# Designing an antibody Fv against ribosomal protein uL14m

Target, large ribosomal subunit protein uL14m from Protostomia (possibly one domain): MKLTRLRVVDNSTLGKQAMLDGKPPRCIQVYSKTGVGTIGDKVLVAIKGVKKKAVIVGVKGKKPTPMVPRFDSNNIVLIDDNGNPLGSRVLVPIPSVLRGRGEYNKLMSLCSRFV

Starting antibody: VH: EVQLQQSGPELVKPGASVKMSCKASGYTFAFIEMHWVKQKPGQGLEWIGYIDASNGMIKYNEKFKGKATLTSDKSSSTAYMELSSLTSEDSAVYYCARDDTADYWGQGTLVTVSA VL: DIVMTQSPATLSVTPGDRVSLSCRASQSIDSFLHWYRQKSHESPRLLIKYATELQSGIPSRFSGSGSGSDFTLSINSVEPEDVGVYYCQNSDILPYTFGSGTKLEIK

Modelled complex:
């Protein structure tokens, strides 16, 4: 899945500033065997002139096609150079399917609501 | 602290295969892709490909398709590269490096192909 | 593939000199350019990421500039431990490609 822009739903300084500037991250690469990003998949994004990794935590009207030109709320959480969440809180409800996967434990610890 | 520990040097005959390892520590292995780089003696650097352990995505430099095979094991935080049908042109030091910025490198694995 | 052209091939300097190393991409790579130094018999080490961002633990005498297709690594006061080969790398479009390197020597 290749999107023009994504919504950062964490409280990281980088993510908040990009959203406030009206220049949300752009997906460069989806780390998925199918090429279509789903909940839990990692993406590489361009944000404020640099590349960052992020985890998909929301997909509006999910469509398993390689080219989905627009989703209203494809939500991501940015991760730092060591694979940890870049911010300290996630500001929206997160799909509960991620709670059973150990690699997401740090991300889940920043979430207060699940769907 | 981030460390990438590669397996030891290999002396092999033409036509054989060799599999080397890169054990990672100090970060979330699944969320940071592992790259592999070739350096022939006295020469520059050549990118082989990367593997993302979070979803098994692999990208190869077209030059190395059929020569190199990348795998990983999340439970041991280890990335592997296998080189097949070795020739003298494969004699080089092979590095693992994490992330697209290559912010940390392994110490290198020397492969010597000799009759 | 994106070709990365580095100049000069070799640079001989005296400690304390200010030096600049050039890297040119065959097409725009925005700011997705990294600089590494490789000392003899060592692994490369990241110096500058995304053209201008100094990597943690790298001395502040190193700086990077440029965007698009023309990039420069500067060392404002060369020290003897800076001897080695400096590589730039395209990280915009796969396959990632390295320049041929600039060898820095002390006179």
């Amino acid at each position: 899945m290749k999107l023009t822009r994504l919504r950062v739903v964490d409280n990281s300084t980088l993510g908040k500033q990009a959203m406030l500037d009206g220049k949300p991250p752009r997906c460069i690469q989806v780390y998925s065997k199918t090429g279509v990003g789903t909940i839990g998949d990692k993406v590489l994004v361009a944000i404020k002139g640099v590349k960052k990794k992020a985890v998909i935590v929301g997909v509006k009207g999910k469509k398993p096609t390689p080219m989905v030109p627009r989703f209203d709320s494809n939500n991501i959480v940015l991760i730092d150079d060591n694979g940890n969440p870049l911010g300290s809180r996630v500001l929206v409800p997160i799909p509960s399917v991620l709670r059973g996967r150990g690699e997401y434990n740090k991300l889940m610890s920043l979430c207060s609501r699940f769907v | 602290e981030v460390q990438l520990q590669q397996s030891g040097p290999e002396l092999v005959k033409p036509g054989a295969s060799v599999k080397m390892s890169c054990k990672a520590s100090g970060y979330t292995f699944a969320f940071i892709e592992m790259h592999w780089v070739k350096q022939k003696p006295g020469q520059g650097l050549e990118w082989i490909g990367y593997i993302d352990a979070s979803n098994g995505m692999i990208k190869y430099n077209e030059k190395f398709k059929g020569k190199a095979t990348l795998t990983s094991d999340k439970s041991s935080s280890t990335a592997y590269m296998e080189l097949s049908s070795l020739t003298s042109e494969d004699s080089a030091v092979y590095y693992c490096a994490r992330d697209d910025t290559a912010d940390y490198w392994g110490q290198g694995t020397l492969v010597t192909v000799s009759a | 593939d994106i070709v990365m052209t580095q100049s000069p091939a070799t640079l001989s300097v005296t400690p304390g000199d200010r030096v600049s190393l050039s890297c040119r991409a065959s097409q725009s790579i925005d700011s997705f350019l990294h600089w590494y130094r490789q000392k003899s018999h060592e692994s490369p080490r990241l110096l500058i990421k995304y053209a201008t961002e100094l990597q943690s633990g790298i001395p502040s005498r190193f700086s990077g500039s440029g965007s698009g297709s023309d990039f420069t690594l500067s060392i404002n006061s060369v020290e003897p431990e800076d001897v080695g080969v400096y590589y730039c790398q395209n990280s915009d479009i796969l396959p990632y490609t390295f320049g041929s390197g600039t060898k820095l020597e002390i006179k």

The site spans target strands and loops, including the lysines K42, K51 and K53, a polar loop from D81 to N84, and E103 and Y104. Antibody residues are labelled heavy or light, and numbering runs sequentially along each chain.

All structures and binding effects here are computed, not measured. Each trial mutates the current lead, the best design so far, beginning with the starting antibody.

## Trial 1

What do heavy E33D and R98Y do to binding?

Prediction: The variant ranks far worse than the start. In the lead, heavy E33 forms a salt bridge with target K42, and heavy R98 hydrogen-bonds to target N82 and the D81 backbone. A shorter acid and a rigid ring may miss those partners, but the variant cannot be placed reliably.

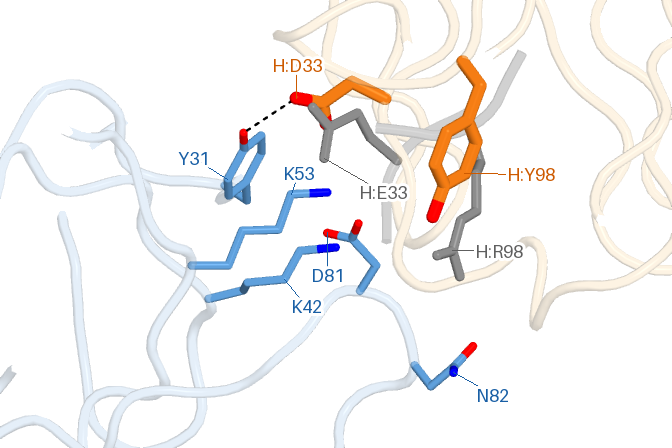
Heavy E33D and R98Y near target K42, D81 and N82, with old side chains gray, new ones orange and target residues blue. Each close-up shows one of several predicted models, with close polar atoms joined by dashes; the text follows the consensus of the predictions, so the two can differ.

## Trial 2

How do heavy F31Y and R98H fare?

Prediction: They are predicted to diminish binding sharply. The lead's heavy F31 rests against target G83, E103 and Y104, where an added hydroxyl may not fit. Histidine also lacks arginine's reach toward target D81 and N82. With no dependable model, either explanation is possible.

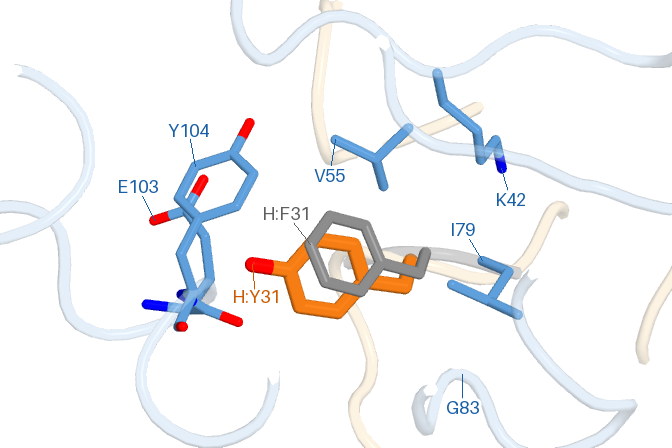
Heavy F31Y, overlaid on the earlier pose, near target G83, E103 and Y104.

## Trial 3

What follows from heavy T28L with light S31D?

Prediction: This design is predicted to bind more tightly and becomes the current lead. Light S31 has no steady partner, whereas light D31 forms a salt bridge with target K51. Heavy L28 keeps the backbone hydrogen bond to target N82 and lies against G83 and N84, giving up threonine's side-chain hydrogen bonds.

Elsewhere, heavy D100 gains a hydrogen bond to target Y31, while heavy E33 loses its bridge to target K42. The new charge pair plausibly helps, though neither mutation is tested alone.

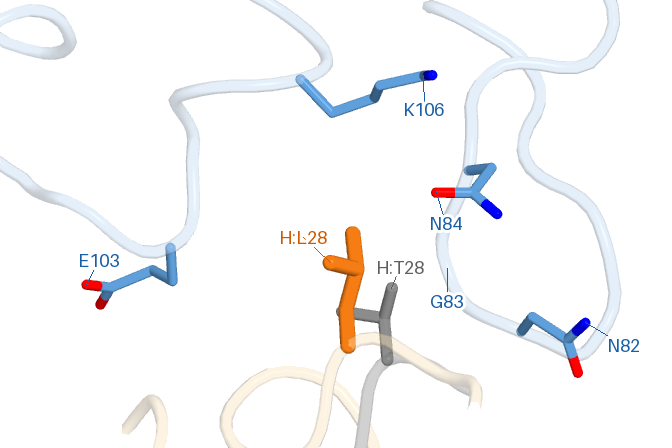
Heavy T28L beside target N82, G83 and N84.

## Trial 4

Where do heavy Y27T and F31W rank?

Prediction: The pair ranks far worse than the current lead. Beforehand, heavy Y27 leans on target N82, and heavy F31 on target E103 and Y104. Threonine may leave a gap, or tryptophan may crowd its neighbours; the new arrangement is too uncertain to tell.

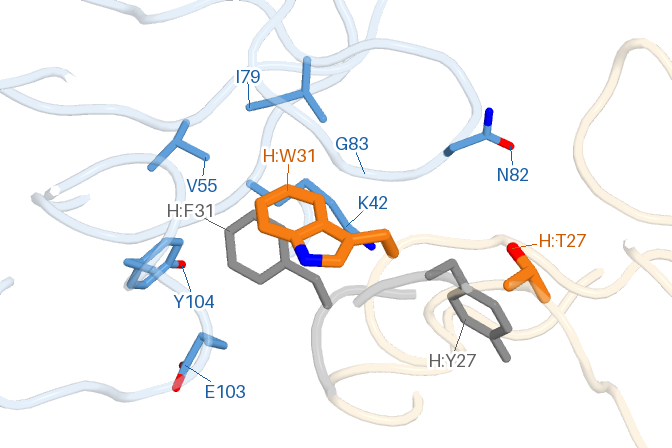
Heavy Y27T and F31W with target N82, E103 and Y104.

## Trial 5

What happens when heavy I32L, N55K and G56D join light D92K?

Prediction: Together they are predicted to boost binding, and all four carry forward. Heavy position 55 trades a hydrogen bond to the target Y31 backbone for a salt bridge with target D41, a likely contributor, although it is not isolated. Heavy L32 meets target N82 as isoleucine does, heavy position 56 still only grazes target K33, and light position 92 remains without a steady partner.

Meanwhile, heavy D99 gains a salt bridge with target K42, and heavy K74 loses its bridge to target E103.

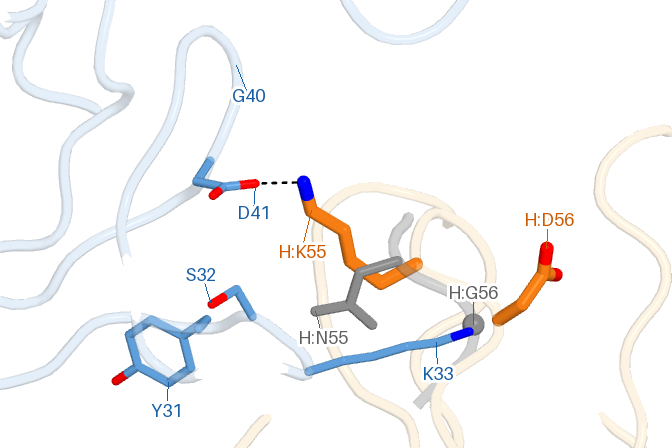
Heavy N55K and G56D near target Y31, K33 and D41.

## Trial 6

How does binding respond to heavy E33W and D100Y?

Prediction: The variant is predicted to bind more weakly. Heavy E33 has little contact in the lead, and both new rings settle against target Y31. However, heavy Y100 replaces a hydrogen bond to target Y31 and a salt bridge to K53 with packing alone. Target K42 also switches its bridge from heavy D99 to heavy D52. Aromatic contact seems a poor substitute for acids beside these lysines.

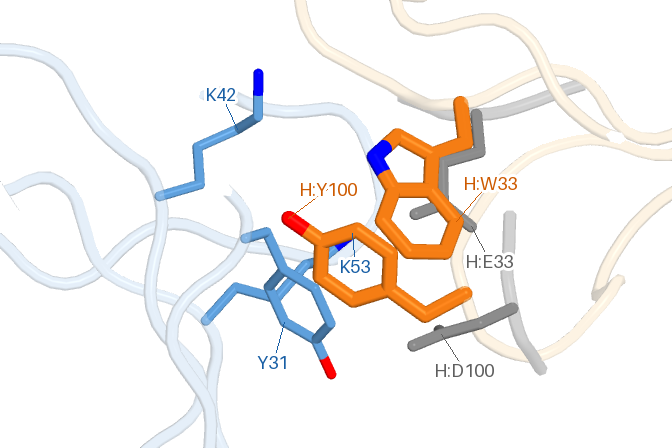
Heavy E33W and D100Y with target Y31, K42 and K53.

## Trial 7

What is the effect of heavy D100I with light Y50L?

Prediction: This combination ranks far worse. Isoleucine cannot reproduce the polar bonds from heavy D100 to target Y31 and K53, and leucine removes the light Y50 ring that covers target L44 and K51. Either loss could matter, and no trustworthy placement emerges.

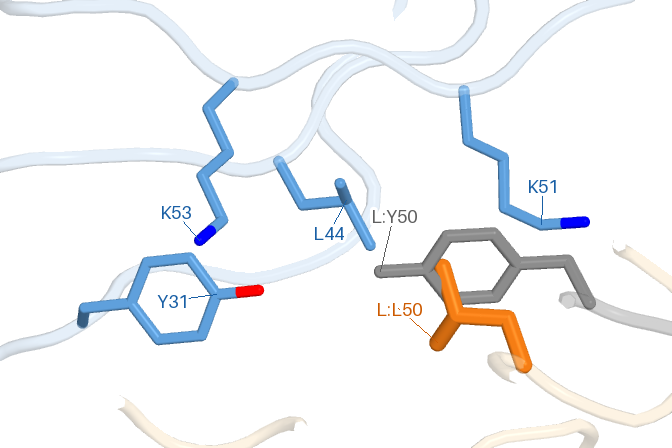
Light Y50L beside target L44 and K51.

## Trial 8

How do heavy E33F and R98H compare with the current lead?

Prediction: The design is predicted to bind much more weakly. Its geometry is unresolved, but in the lead heavy E33 merely brushes target Y31 and K42, while heavy R98 hydrogen-bonds to target D81 and N82. Losing arginine is the recurring suspect, although phenylalanine could also interfere.

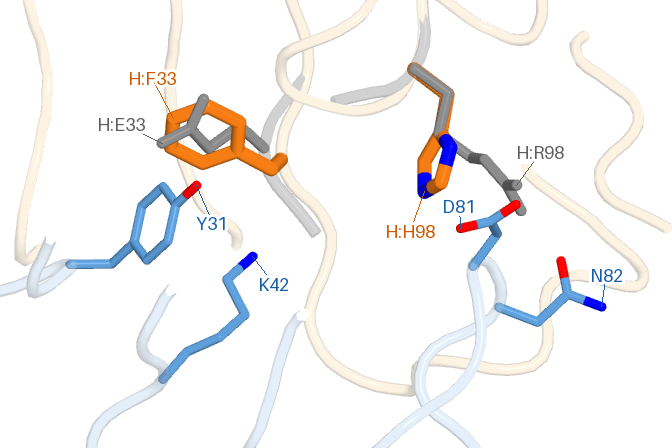
Heavy E33F and R98H, overlaid on the earlier pose, near target Y31, K42, D81 and N82.

## Trial 9

What do heavy L28N and R98K change?

Prediction: The variant ranks better and takes over as the current lead. Heavy N28 retains the backbone bond to target N82, gives up contact with N84 and adds hydrogen bonds to the target G83 and E103 backbones. Heavy K98 preserves arginine's bonds to target D81 and N82 while also nestling against N82, and heavy L32 now reaches target G83.

A compact amide and a flexible cation both appear suited to this exposed backbone, so the credit cannot be divided.

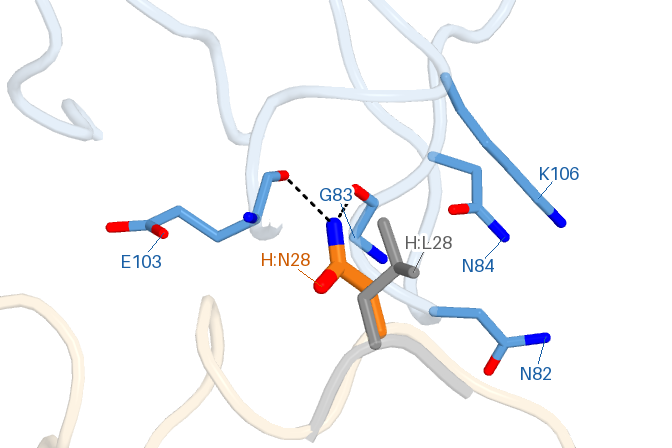
Heavy L28N among target N82, G83, N84 and E103.

## Trial 10

What results from heavy L32W and K55D?

Prediction: These mutations are predicted to diminish binding greatly. Tryptophan may overfill the space heavy L32 occupies beside target N82 and G83. Aspartate would confront target D41 with a like charge where heavy K55 offers a salt bridge. Both are inferences from the lead, since the variant has no reliable structure.

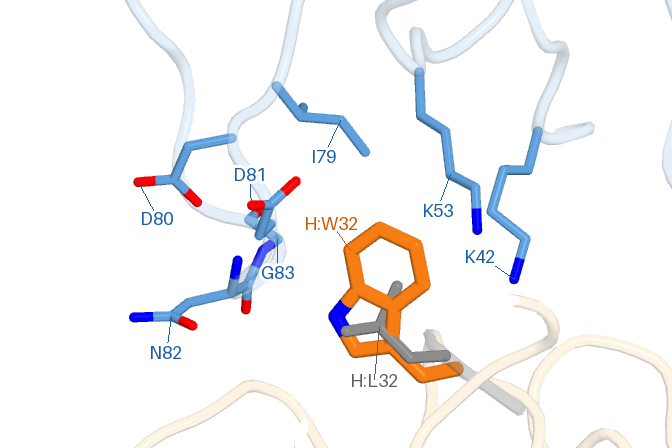
Heavy L32W near target I79, D81, N82 and G83.

## Trial 11

How does the pairing of heavy Y27F and N28Y rank?

Prediction: It ranks far worse. Heavy F27 still meets target N82, and heavy Y28 keeps the backbone bond there while hydrogen-bonding to the target backbone from G102 to N105. Yet heavy F31 loses target E103, and heavy L32 loses target N82 and G83. The bulky tyrosine may gain its contacts at its neighbours' expense, though the hydroxyl removed from heavy Y27 could also matter.

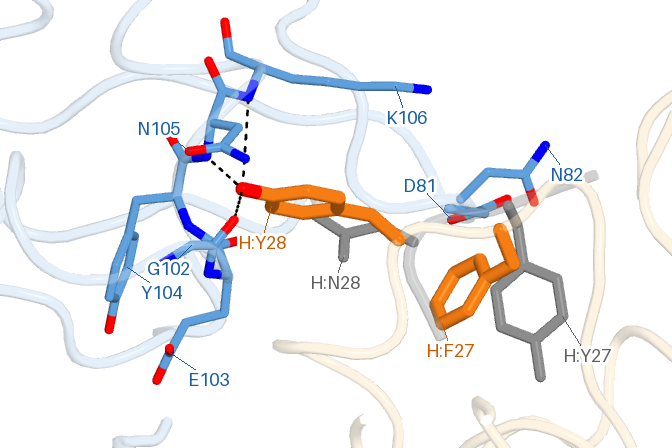
Heavy Y27F and N28Y with target N82 and G102 through K106.

## Trial 12

What comes of heavy D56S and D103Y?

Prediction: The antibody is predicted to bind more weakly. Heavy position 56 stays at the fringe of target K33. Heavy Y103 removes a like charge near target D81 but finds no steady partner. The antibody shifts, and target N82 loses its contact with heavy Y27 and its backbone-to-backbone bond with heavy N28. That disruption may outweigh both the relieved repulsion and new contacts from heavy F31.

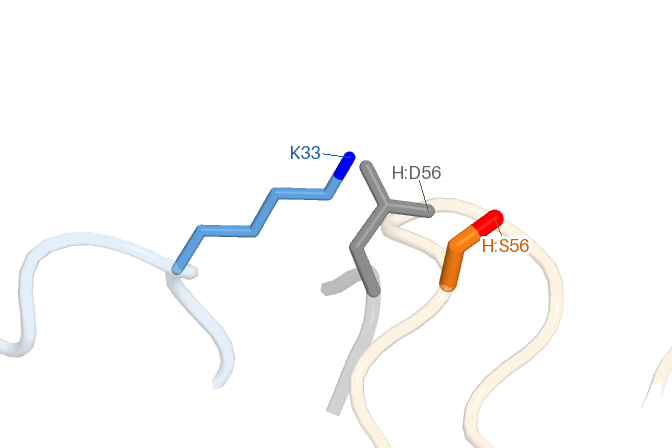
Heavy D56S near target K33, with the earlier antibody overlaid on the new pose.

## Trial 13

Which way do heavy G26T and S54E move the ranking?

Prediction: The design ranks far worse. Heavy S54 sits against target E103, so glutamate there could be repelled. Heavy G26 only skims target N82, but glycine may allow a loop shape that threonine resists. The modelled complex is too uncertain to separate these ideas.

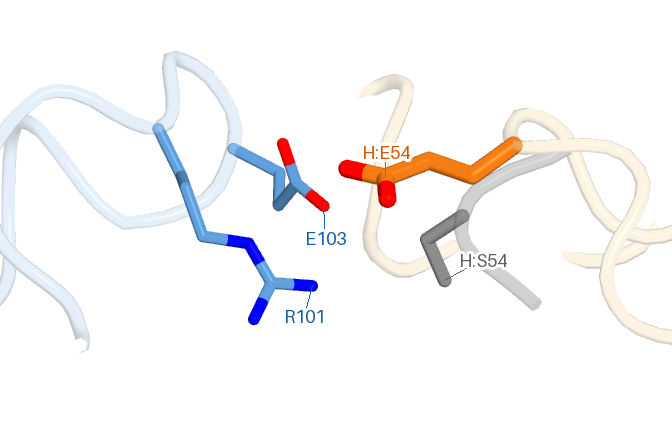
Heavy S54E, overlaid on the earlier pose, beside target R101 and E103.

## Trial 14

What do heavy N28Y and F31K do together?

Prediction: Binding is predicted to be much weaker. In the current lead, heavy F31 nests among target K42, V55, I79, E103 and Y104, a partly hydrophobic patch that probably suits lysine poorly. Tyrosine also removes the heavy N28 amide that bonds to target G83 and E103. No dependable new contacts can be assigned.

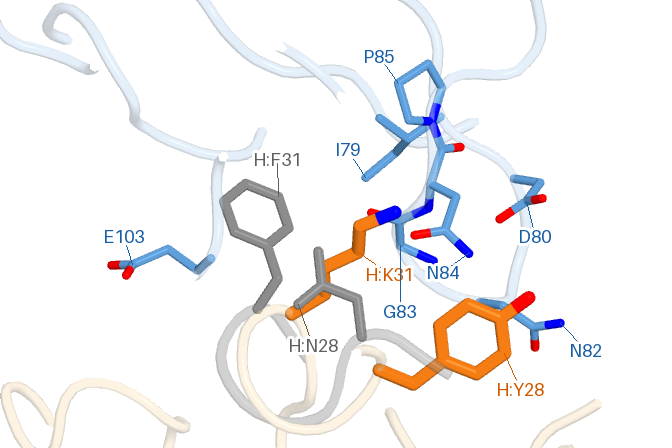
Heavy N28Y and F31K, overlaid on the earlier pose, near target I79, N82, G83 and E103.

## Trial 15

How do heavy L32S and K55I affect binding?

Prediction: They are predicted to diminish it substantially. Heavy S32 lacks leucine's packing against target N82 and G83 and scarcely reaches target K42. Heavy I55 touches target S32 but forfeits the salt bridge with target D41. Hydrogen bonds from heavy N28 to target G83 and from heavy K98 to target N82 also vanish, suggesting a wider loosening.

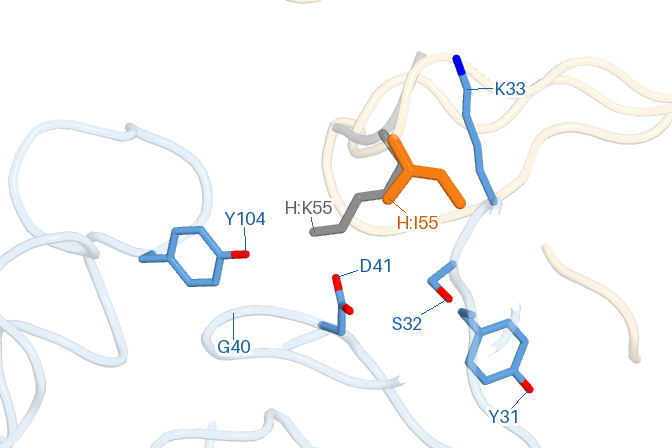
Heavy K55I near target S32, K33 and D41.

## The final design

The lead from trial 9 is the best overall and ranks far better than the start. It carries heavy T28N, I32L, N55K, G56D and R98K, plus light S31D and D92K, and its interface is predicted with confidence.

Final antibody: VH: EVQLQQSGPELVKPGASVKMSCKASGYNFAFLEMHWVKQKPGQGLEWIGYIDASKDMIKYNEKFKGKATLTSDKSSSTAYMELSSLTSEDSAVYYCAKDDTADYWGQGTLVTVSA VL: DIVMTQSPATLSVTPGDRVSLSCRASQSIDDFLHWYRQKSHESPRLLIKYATELQSGIPSRFSGSGSGSDFTLSINSVEPEDVGVYYCQNSKILPYTFGSGTKLEIK

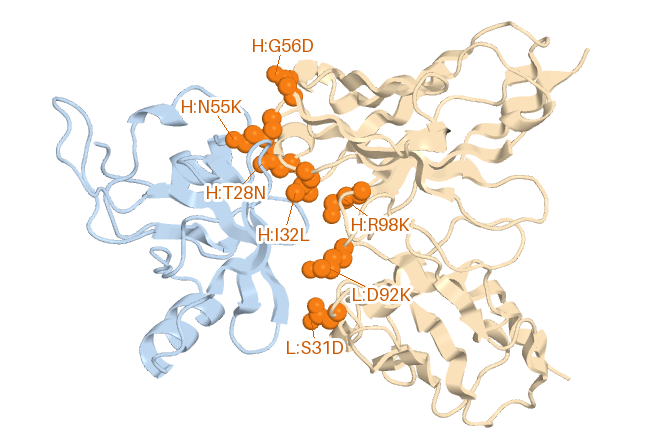
The final complex, with the target pale blue, the antibody pale orange and side chains that differ from the start as orange spheres.

## What this target wants from a binder

Every trial combines mutations, so preferences at single positions are inferences.

Around target D81 to G83, the predictions favor a compact hydrogen-bonding side chain at heavy 28, a medium aliphatic one at heavy 32 and a long cation at heavy 98. They also favor keeping heavy Y27 against target N82 and heavy F31 against target V55, I79 and Y104.

Elsewhere, the favored designs match charges. Heavy D99 and D100 face target K42 and K53, light D31 faces target K51, heavy K55 pairs with target D41, and light K49 with target D81. The rings of light F32 and Y50 cover target L44 and K51.

The predictions argue against rings at heavy 28, 33 or 98, replacing heavy F31, large size changes at heavy 32, acids at heavy 54 or 55, and losing the acid at heavy 100. Added contacts are not expected to help when they displace the packing and charge pairs already in place.